User: The target is a tautomerase cis-CaaD-like domain-containing protein from Opisthokonta, possibly a single domain of it. Where does this 63-residue minibinder meet it?

Target: MPLHRFYYAKGIFSAQDKQEISERITKIYTSGGLPAFYVIVVFNEVPSDSIMIGGKPATNFVRVVSQHLARTMDTYERKQTVLNALEAAFGPYVKDRGLDWEIHIEEHSRDTWRLNGLNPPLPNTDAEKLWAKENRPSPFEQSKI

Starting binder: SKKEAAEYIHKYFKENIGDDESPEYVQEGIAEPPKDVEEAKKFLKENNIKTKESFRKWWRSII

Here is the predicted structure of the unmutated complex.
Amino acid sequence: MPLHRFYYAKGIFSAQDKQEISERITKIYTSGGLPAFYVIVVFNEVPSDSIMIGGKPATNFVRVVSQHLARTMDTYERKQTVLNALEAAFGPYVKDRGLDWEIHIEEHSRDTWRLNGLNPPLPNTDAEKLWAKENRPSPFEQSKI
Amino acid sequence: SKKEAAEYIHKYFKENIGDDESPEYVQEGIAEPPKDVEEAKKFLKENNIKTKESFRKWWRSII
Repeated sequence: MPLHRFYYAKGIFSAQDKQEISERITKIYTSGGLPAFYVIVVFNEVPSDSIMIGGKPATNFVRVVSQHLARTMDTYERKQTVLNALEAAFGPYVKDRGLDWEIHIEEHSRDTWRLNGLNPPLPNTDAEKLWAKENRPSPFEQSKI
Repeated sequence: SKKEAAEYIHKYFKENIGDDESPEYVQEGIAEPPKDVEEAKKFLKENNIKTKESFRKWWRSII
């Protein structure tokens, strides 16, 4: 489940900005067949004195942490492609507005992942496809990985 | 040119894959963009990007 955390000072994103950013990030993953409900975007708005860079308030800066569960990127080129896609998705709301940003991607084990008590289905299985089609988790039997 | 290559790929996706399956920023993610139209054609062929389903498989292998 890709989780995206945005950290920024109050006033940077409108409600419409948040809706559009979330939709664009979701499309990156649903274009590859992941269920839409796997994609979580959290907007962490903080007071202007609560995001600090080099010991100084940073009111024109957006920090992005992308957390990929059960996925590993094995080449430099693959990593750059995903980073480029993410930056293109939020760029109109950050780069194009003259804001600075920093993004990184974290990779986390499938073995420590549960969604409604379920360890989610393996990639490209019938269960994953059903979850994508219905856009919700449902009980299934998974072979041991 | 790289511009011509990008325009070729965008048109190709629109005609063969669909706009709603291959948003423009997904295409902009390509780390090594083709330098011209011939390289764009080669990129699409080598990655088996021909249909909605084959694009989905390719992109799934990236993300």

Model: The site spans the target's helical stretches Arg24 to Gly32 and Glu77 to Ala89, plus residues around Arg71 and Pro123. All structures and outcomes here come from a prediction model, not from experiments.

User: What does mutating the binder's proline 23 to serine do?

Model: Predicted binding is about the same, so proline stays. This loop position loses its contact with target Lys27, but neighboring residues form new bonds to target Lys27 and Ser31, which may compensate.

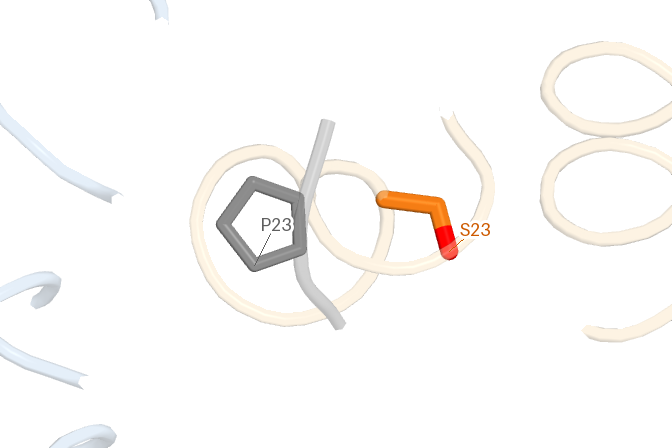
Proline 23 to serine, with the old side chain gray, the new one orange and target residues, where close enough to appear, blue. Only one of the repeated predictions is pictured each time, with dashes for its possible hydrogen bonds; the text follows the consensus of the predictions, so the two can differ.

User: And aspartate 20 to arginine?

Model: Computed binding goes down sharply. In the binder's loop, Asp20 hydrogen-bonds through its backbone to target Lys27. The variant cannot be placed reliably, so repulsion between arginine and that lysine is only an inference.

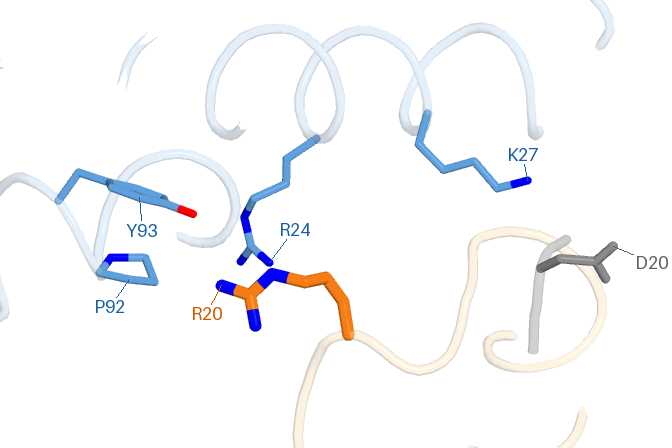
Aspartate 20 to arginine, overlaid on the earlier pose near target Arg24 and Lys27.

User: What about isoleucine 30 to aspartate, serine 61 to glutamine and isoleucine 62 to methionine together?

Model: The modelled interaction gets much weaker, with no dependable pose. Beforehand, binder Ile30 grazes target Thr81 and Asn84, while the backbones of Ser61 and Ile62 bond to target Arg78. No single mutation can be blamed.

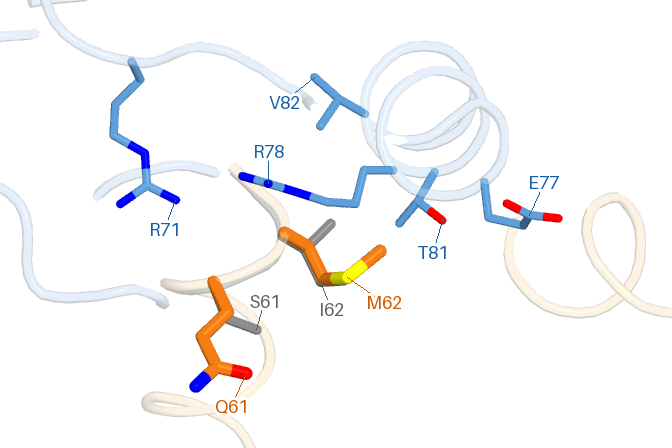
Isoleucine 62 to methionine and serine 61 to glutamine, near target Arg71, Arg78 and Thr81.

User: Arginine 56 to aspartate?

Model: Predicted affinity falls steeply, and the placement becomes uncertain. Arg56, in the binder's fourth helix, lies against target Gly32 and Gly33. Aspartate reverses the charge and may be too short to cover them.

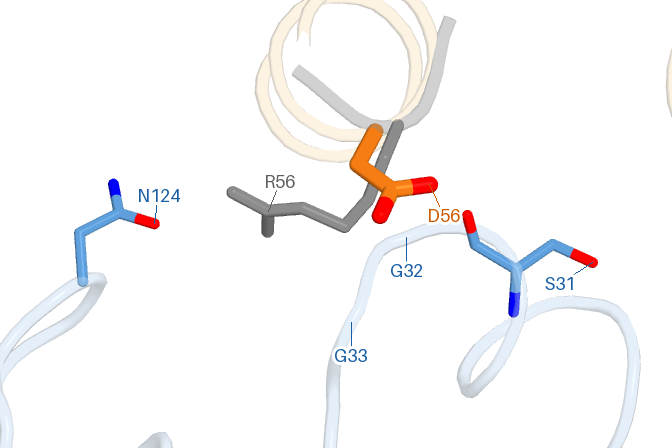
Arginine 56 to aspartate, beside target Gly32, Gly33 and Asn124.

User: How does tyrosine 25 to leucine fare?

Model: Predicted binding is stronger, and this becomes the working design. In the second helix, leucine keeps tyrosine's contacts with target Arg24, Ile28, Ala88 and Ala89, giving up the one with Lys27 and a hydrogen bond to Arg24's backbone. The preceding binder loop also loses contacts. A compact aliphatic side chain may simply fit this largely nonpolar patch better.

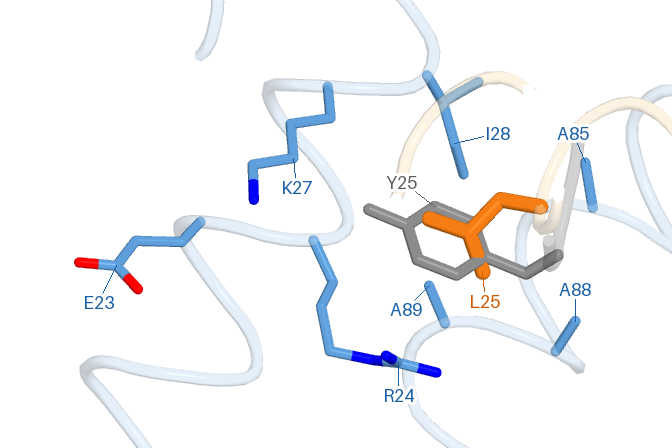
Tyrosine 25 to leucine, among target Arg24, Ile28, Ala88 and Ala89.

User: What about proline 23 to serine, glutamate 28 to glutamine and proline 33 to asparagine?

Model: Computed binding goes up, and all three mutations carry forward. Binder Ser23 only brushes target Ser31, and Gln28 rests on target Ala88 as glutamate does. Unlike proline, Asn33 engages the target, lying against Gln80 and hydrogen-bonding to Thr81, Asn84 and the backbone of Glu77. An amide both donates and accepts hydrogen bonds, which plausibly suits this polar patch, though this variant does not isolate its effect.

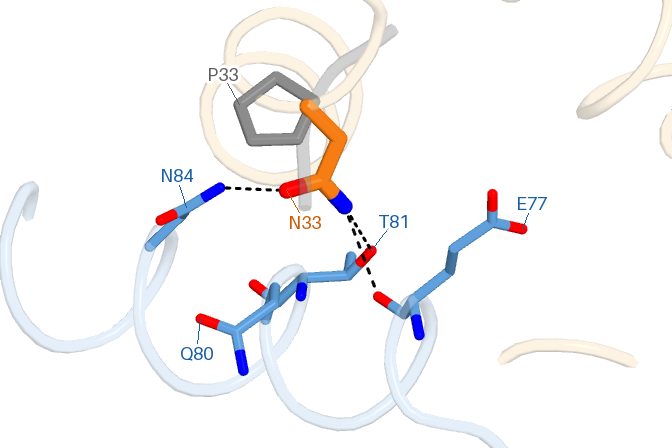
Proline 33 to asparagine, with target Glu77, Gln80, Thr81 and Asn84.

User: Asparagine 47 to isoleucine?

Model: Predicted affinity rises, so Ile47 joins the working design. This third-helix position loses a hydrogen bond to target Arg78 and gains no lasting contact, so the contacts do not explain the improvement.

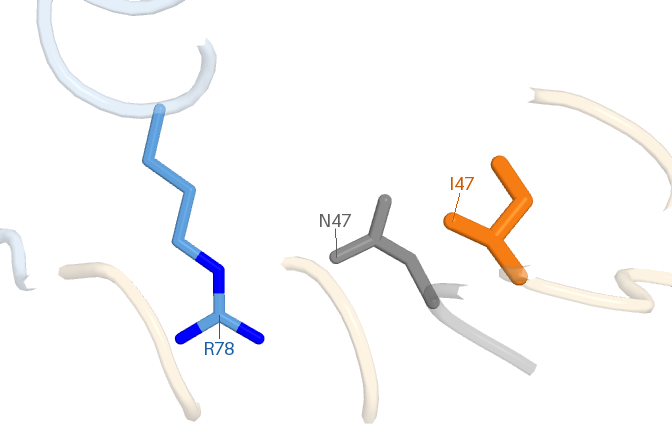
Asparagine 47 to isoleucine, near target Arg78.

User: And arginine 60 to phenylalanine, serine 61 to tyrosine and isoleucine 63 to aspartate?

Model: Predicted binding is far weaker, leaving no trustworthy pose. In the working design, Arg60 forms a salt bridge with target Glu128, Ser61's backbone bonds to target Arg71, and Ile63 nestles against target Tyr29 and Leu34. Removing the bridge or putting charge on that hydrophobic patch could each hurt.

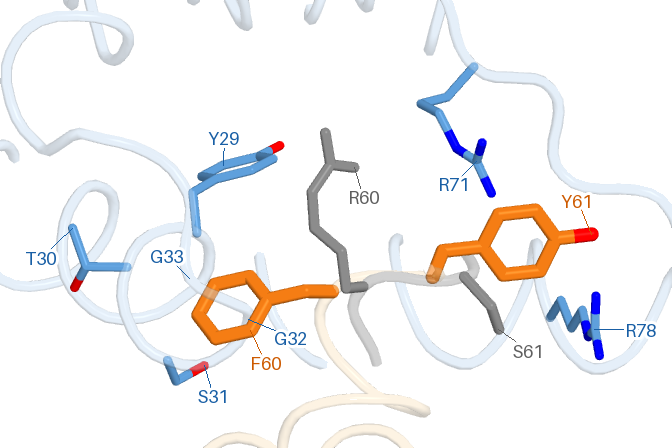
Arginine 60 to phenylalanine and serine 61 to tyrosine, overlaid on the earlier pose near target Gly32, Arg71 and Arg78.

User: What does arginine 56 to tryptophan do?

Model: Computed binding goes down a long way. Arginine now covers target Gly32 and Gly33 and hydrogen-bonds to Asn124 and Gly32's backbone, whereas tryptophan only meets target Ser31. Since aspartate also does poorly, the position seems to favor arginine's reach and hydrogen-bond donors.

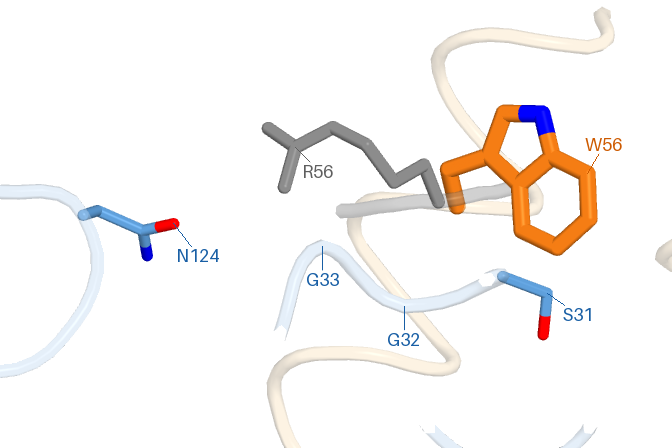
Arginine 56 to tryptophan, with target Ser31, Gly32, Gly33 and Asn124.

User: Serine 23 to asparagine?

Model: The modelled interaction holds steady, and serine stays. Either side chain only skims target Ser31.

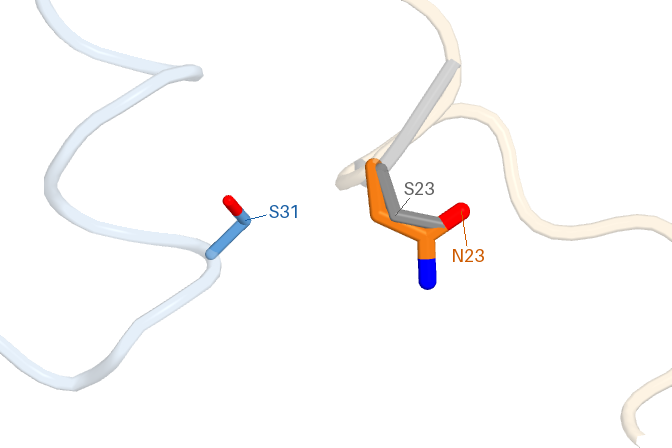
Serine 23 to asparagine, beside target Ser31.

User: And serine 22 to arginine?

Model: Predicted affinity hardly moves, so the mutation is not kept. Faint contacts with target Lys27 and Ser31 give way to a hydrogen bond with target Thr30's backbone, perhaps too exposed to add much.

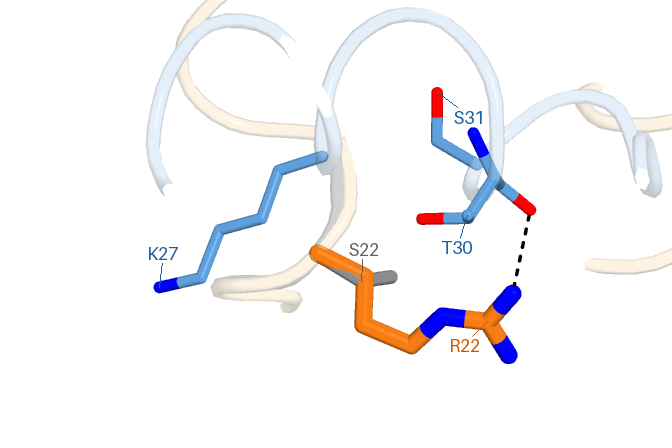
Serine 22 to arginine, near target Lys27, Thr30 and Ser31.

User: Isoleucine 62 to valine?

Model: Computed binding is essentially unchanged, and isoleucine remains. Both lean on target Arg78, suggesting that the smaller branched side chain supplies enough nonpolar surface.

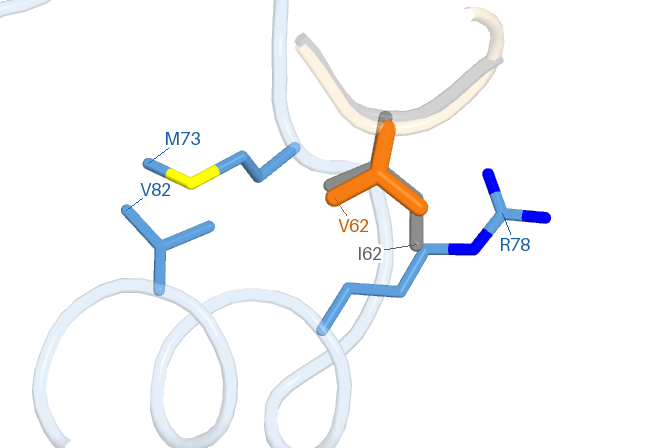
Isoleucine 62 to valine, with target Met73, Arg78 and Val82.

User: How about glycine 29 to tyrosine, arginine 60 to glutamine and serine 61 to glutamate?

Model: Predicted affinity falls drastically, and the pose is unresolved. The binder's Gly29 and Ser61 make backbone hydrogen bonds to target Asn84 and Arg71, respectively. Tyrosine might crowd the former, and glutamine cannot keep the salt bridge to target Glu128, but these effects cannot be separated.

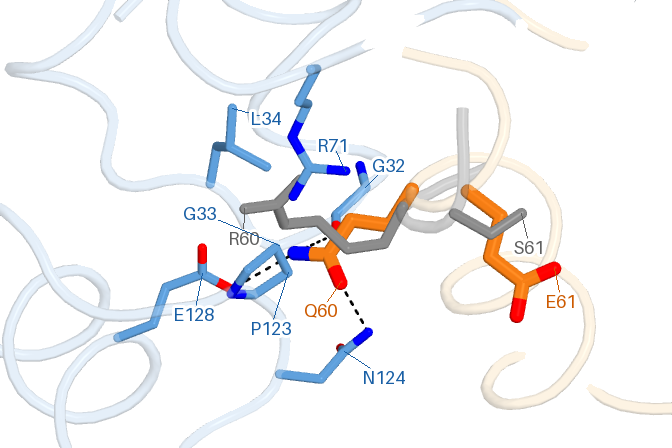
Arginine 60 to glutamine and serine 61 to glutamate, near target Arg71, Pro123 and Glu128.

User: Glutamate 21 to phenylalanine?

Model: The modelled interaction gets weaker. Glutamate lightly touches target Lys27, while phenylalanine finds no stable partner. Farther away, binder Glu32 and Asn33 lose contacts with target Asn84, so the loop mutation may shift the second helix.

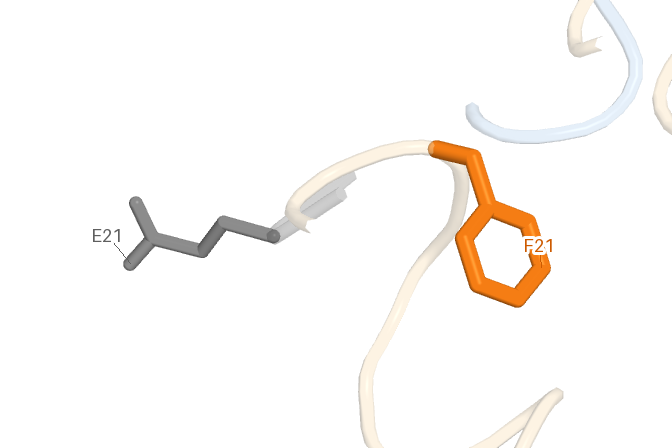
Glutamate 21 to phenylalanine, with the old binder overlaid on the new pose.

User: What about returning glutamine 28 to glutamate?

Model: Predicted binding stays level, and glutamine is retained. Both sit against target Ala88. With position 23 also tolerant, Asn33 looks like the main source of the gain when those three changed together.

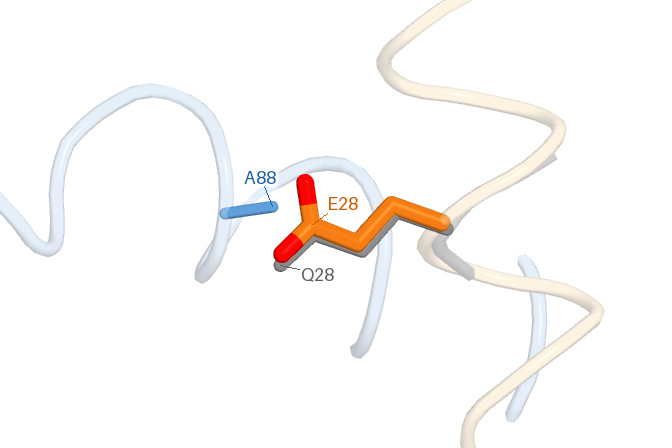
Glutamine 28 to glutamate, beside target Ala88.

User: Isoleucine 30 to asparagine?

Model: Computed binding goes down markedly. Either residue scarcely reaches target Thr81, yet binder Gln28, Glu32 and Asn33 lose contacts with target Ala88, Asn84 and Glu77, respectively. Isoleucine's hydrophobic bulk may hold the second helix in position.

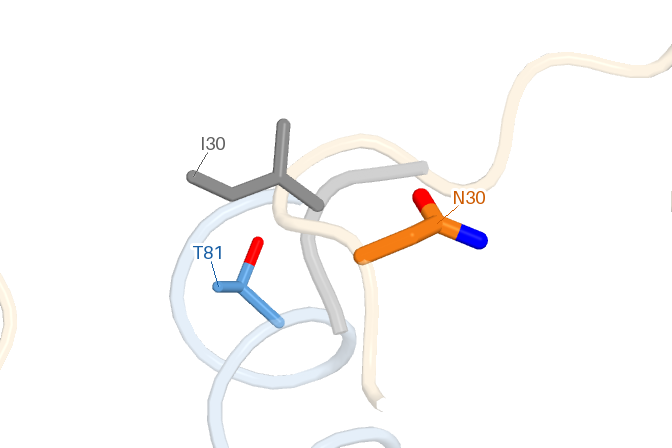
Isoleucine 30 to asparagine, near target Thr81.

User: And isoleucine 62 to aspartate?

Model: The modelled interaction gets far weaker, with no reliable placement. Isoleucine lies against target Arg78, so an acid might seem attractive. Given that valine is tolerated, nonpolar packing probably matters more here than opposite charge.

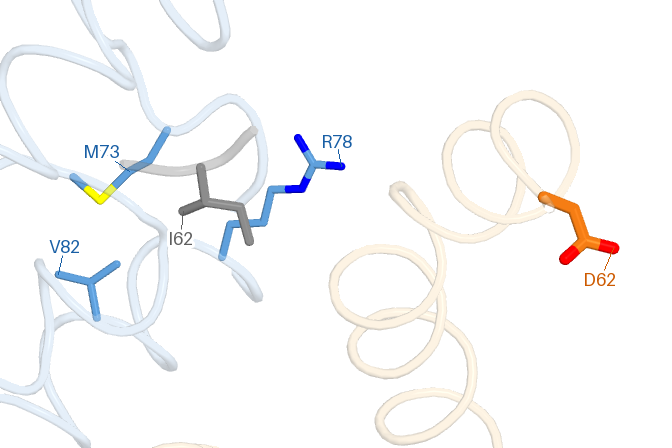
Isoleucine 62 to aspartate, overlaid on the earlier pose near target Met73, Arg78 and Val82.

User: Arginine 60 to tryptophan?

Model: Predicted binding is weaker, so arginine stays. Tryptophan touches target Gly32, Arg71, Pro123 and Asn124, and takes over binder Ser61's backbone bond to Arg71. That apparently does not repay losing the salt bridge to target Glu128 and the contact with Leu34.

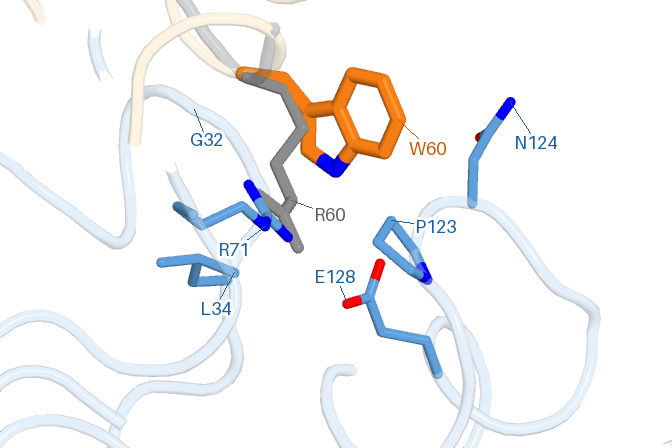
Arginine 60 to tryptophan, among target Leu34, Arg71, Pro123 and Glu128.

User: Which design is best overall?

Model: The working design, whose predicted binding is far stronger than the starting binder's, with a confidently modelled interface. It carries proline 23 to serine, tyrosine 25 to leucine, glutamate 28 to glutamine, proline 33 to asparagine and asparagine 47 to isoleucine.

Final binder: SKKEAAEYIHKYFKENIGDDESSELVQQGIAENPKDVEEAKKFLKEINIKTKESFRKWWRSII

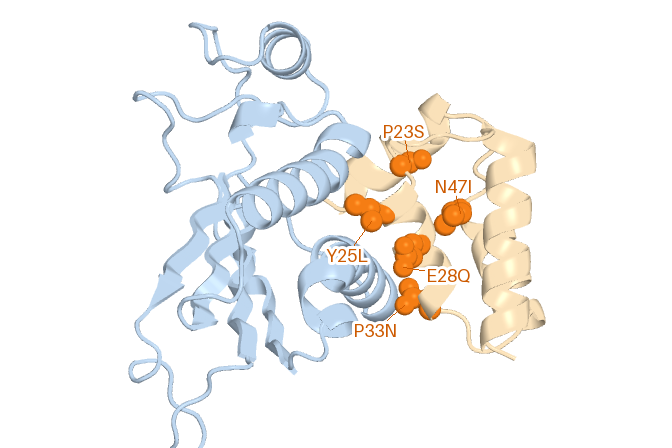
The final complex, with the target pale blue, the binder pale orange and mutated side chains as orange spheres.

User: So what does this target want from a binder?

Model: The predictions favor an interface carried by two binder helices. On the second helix, they favor leucine at 25 against target Ile28, Ala88 and Ala89, a hydrophobic support at 30 and, probably, an amide at 33 bonding to target Thr81 and Asn84.

On the fourth, they favor arginine at 56 over target Gly32 and Gly33, arginine at 60 paired with target Glu128, and a branched nonpolar residue at 62 against target Arg78. Binder Trp59 and Ile63 add hydrophobic contacts, though neither is varied alone. Isoleucine is preferred to asparagine at 47, for unclear reasons.

Binder positions 22, 23 and 28 tolerate the mutations tried. The changes to avoid are replacing Arg56 or Arg60, making 30 or 62 polar, and trading the loop's Asp20 for arginine or Glu21 for phenylalanine.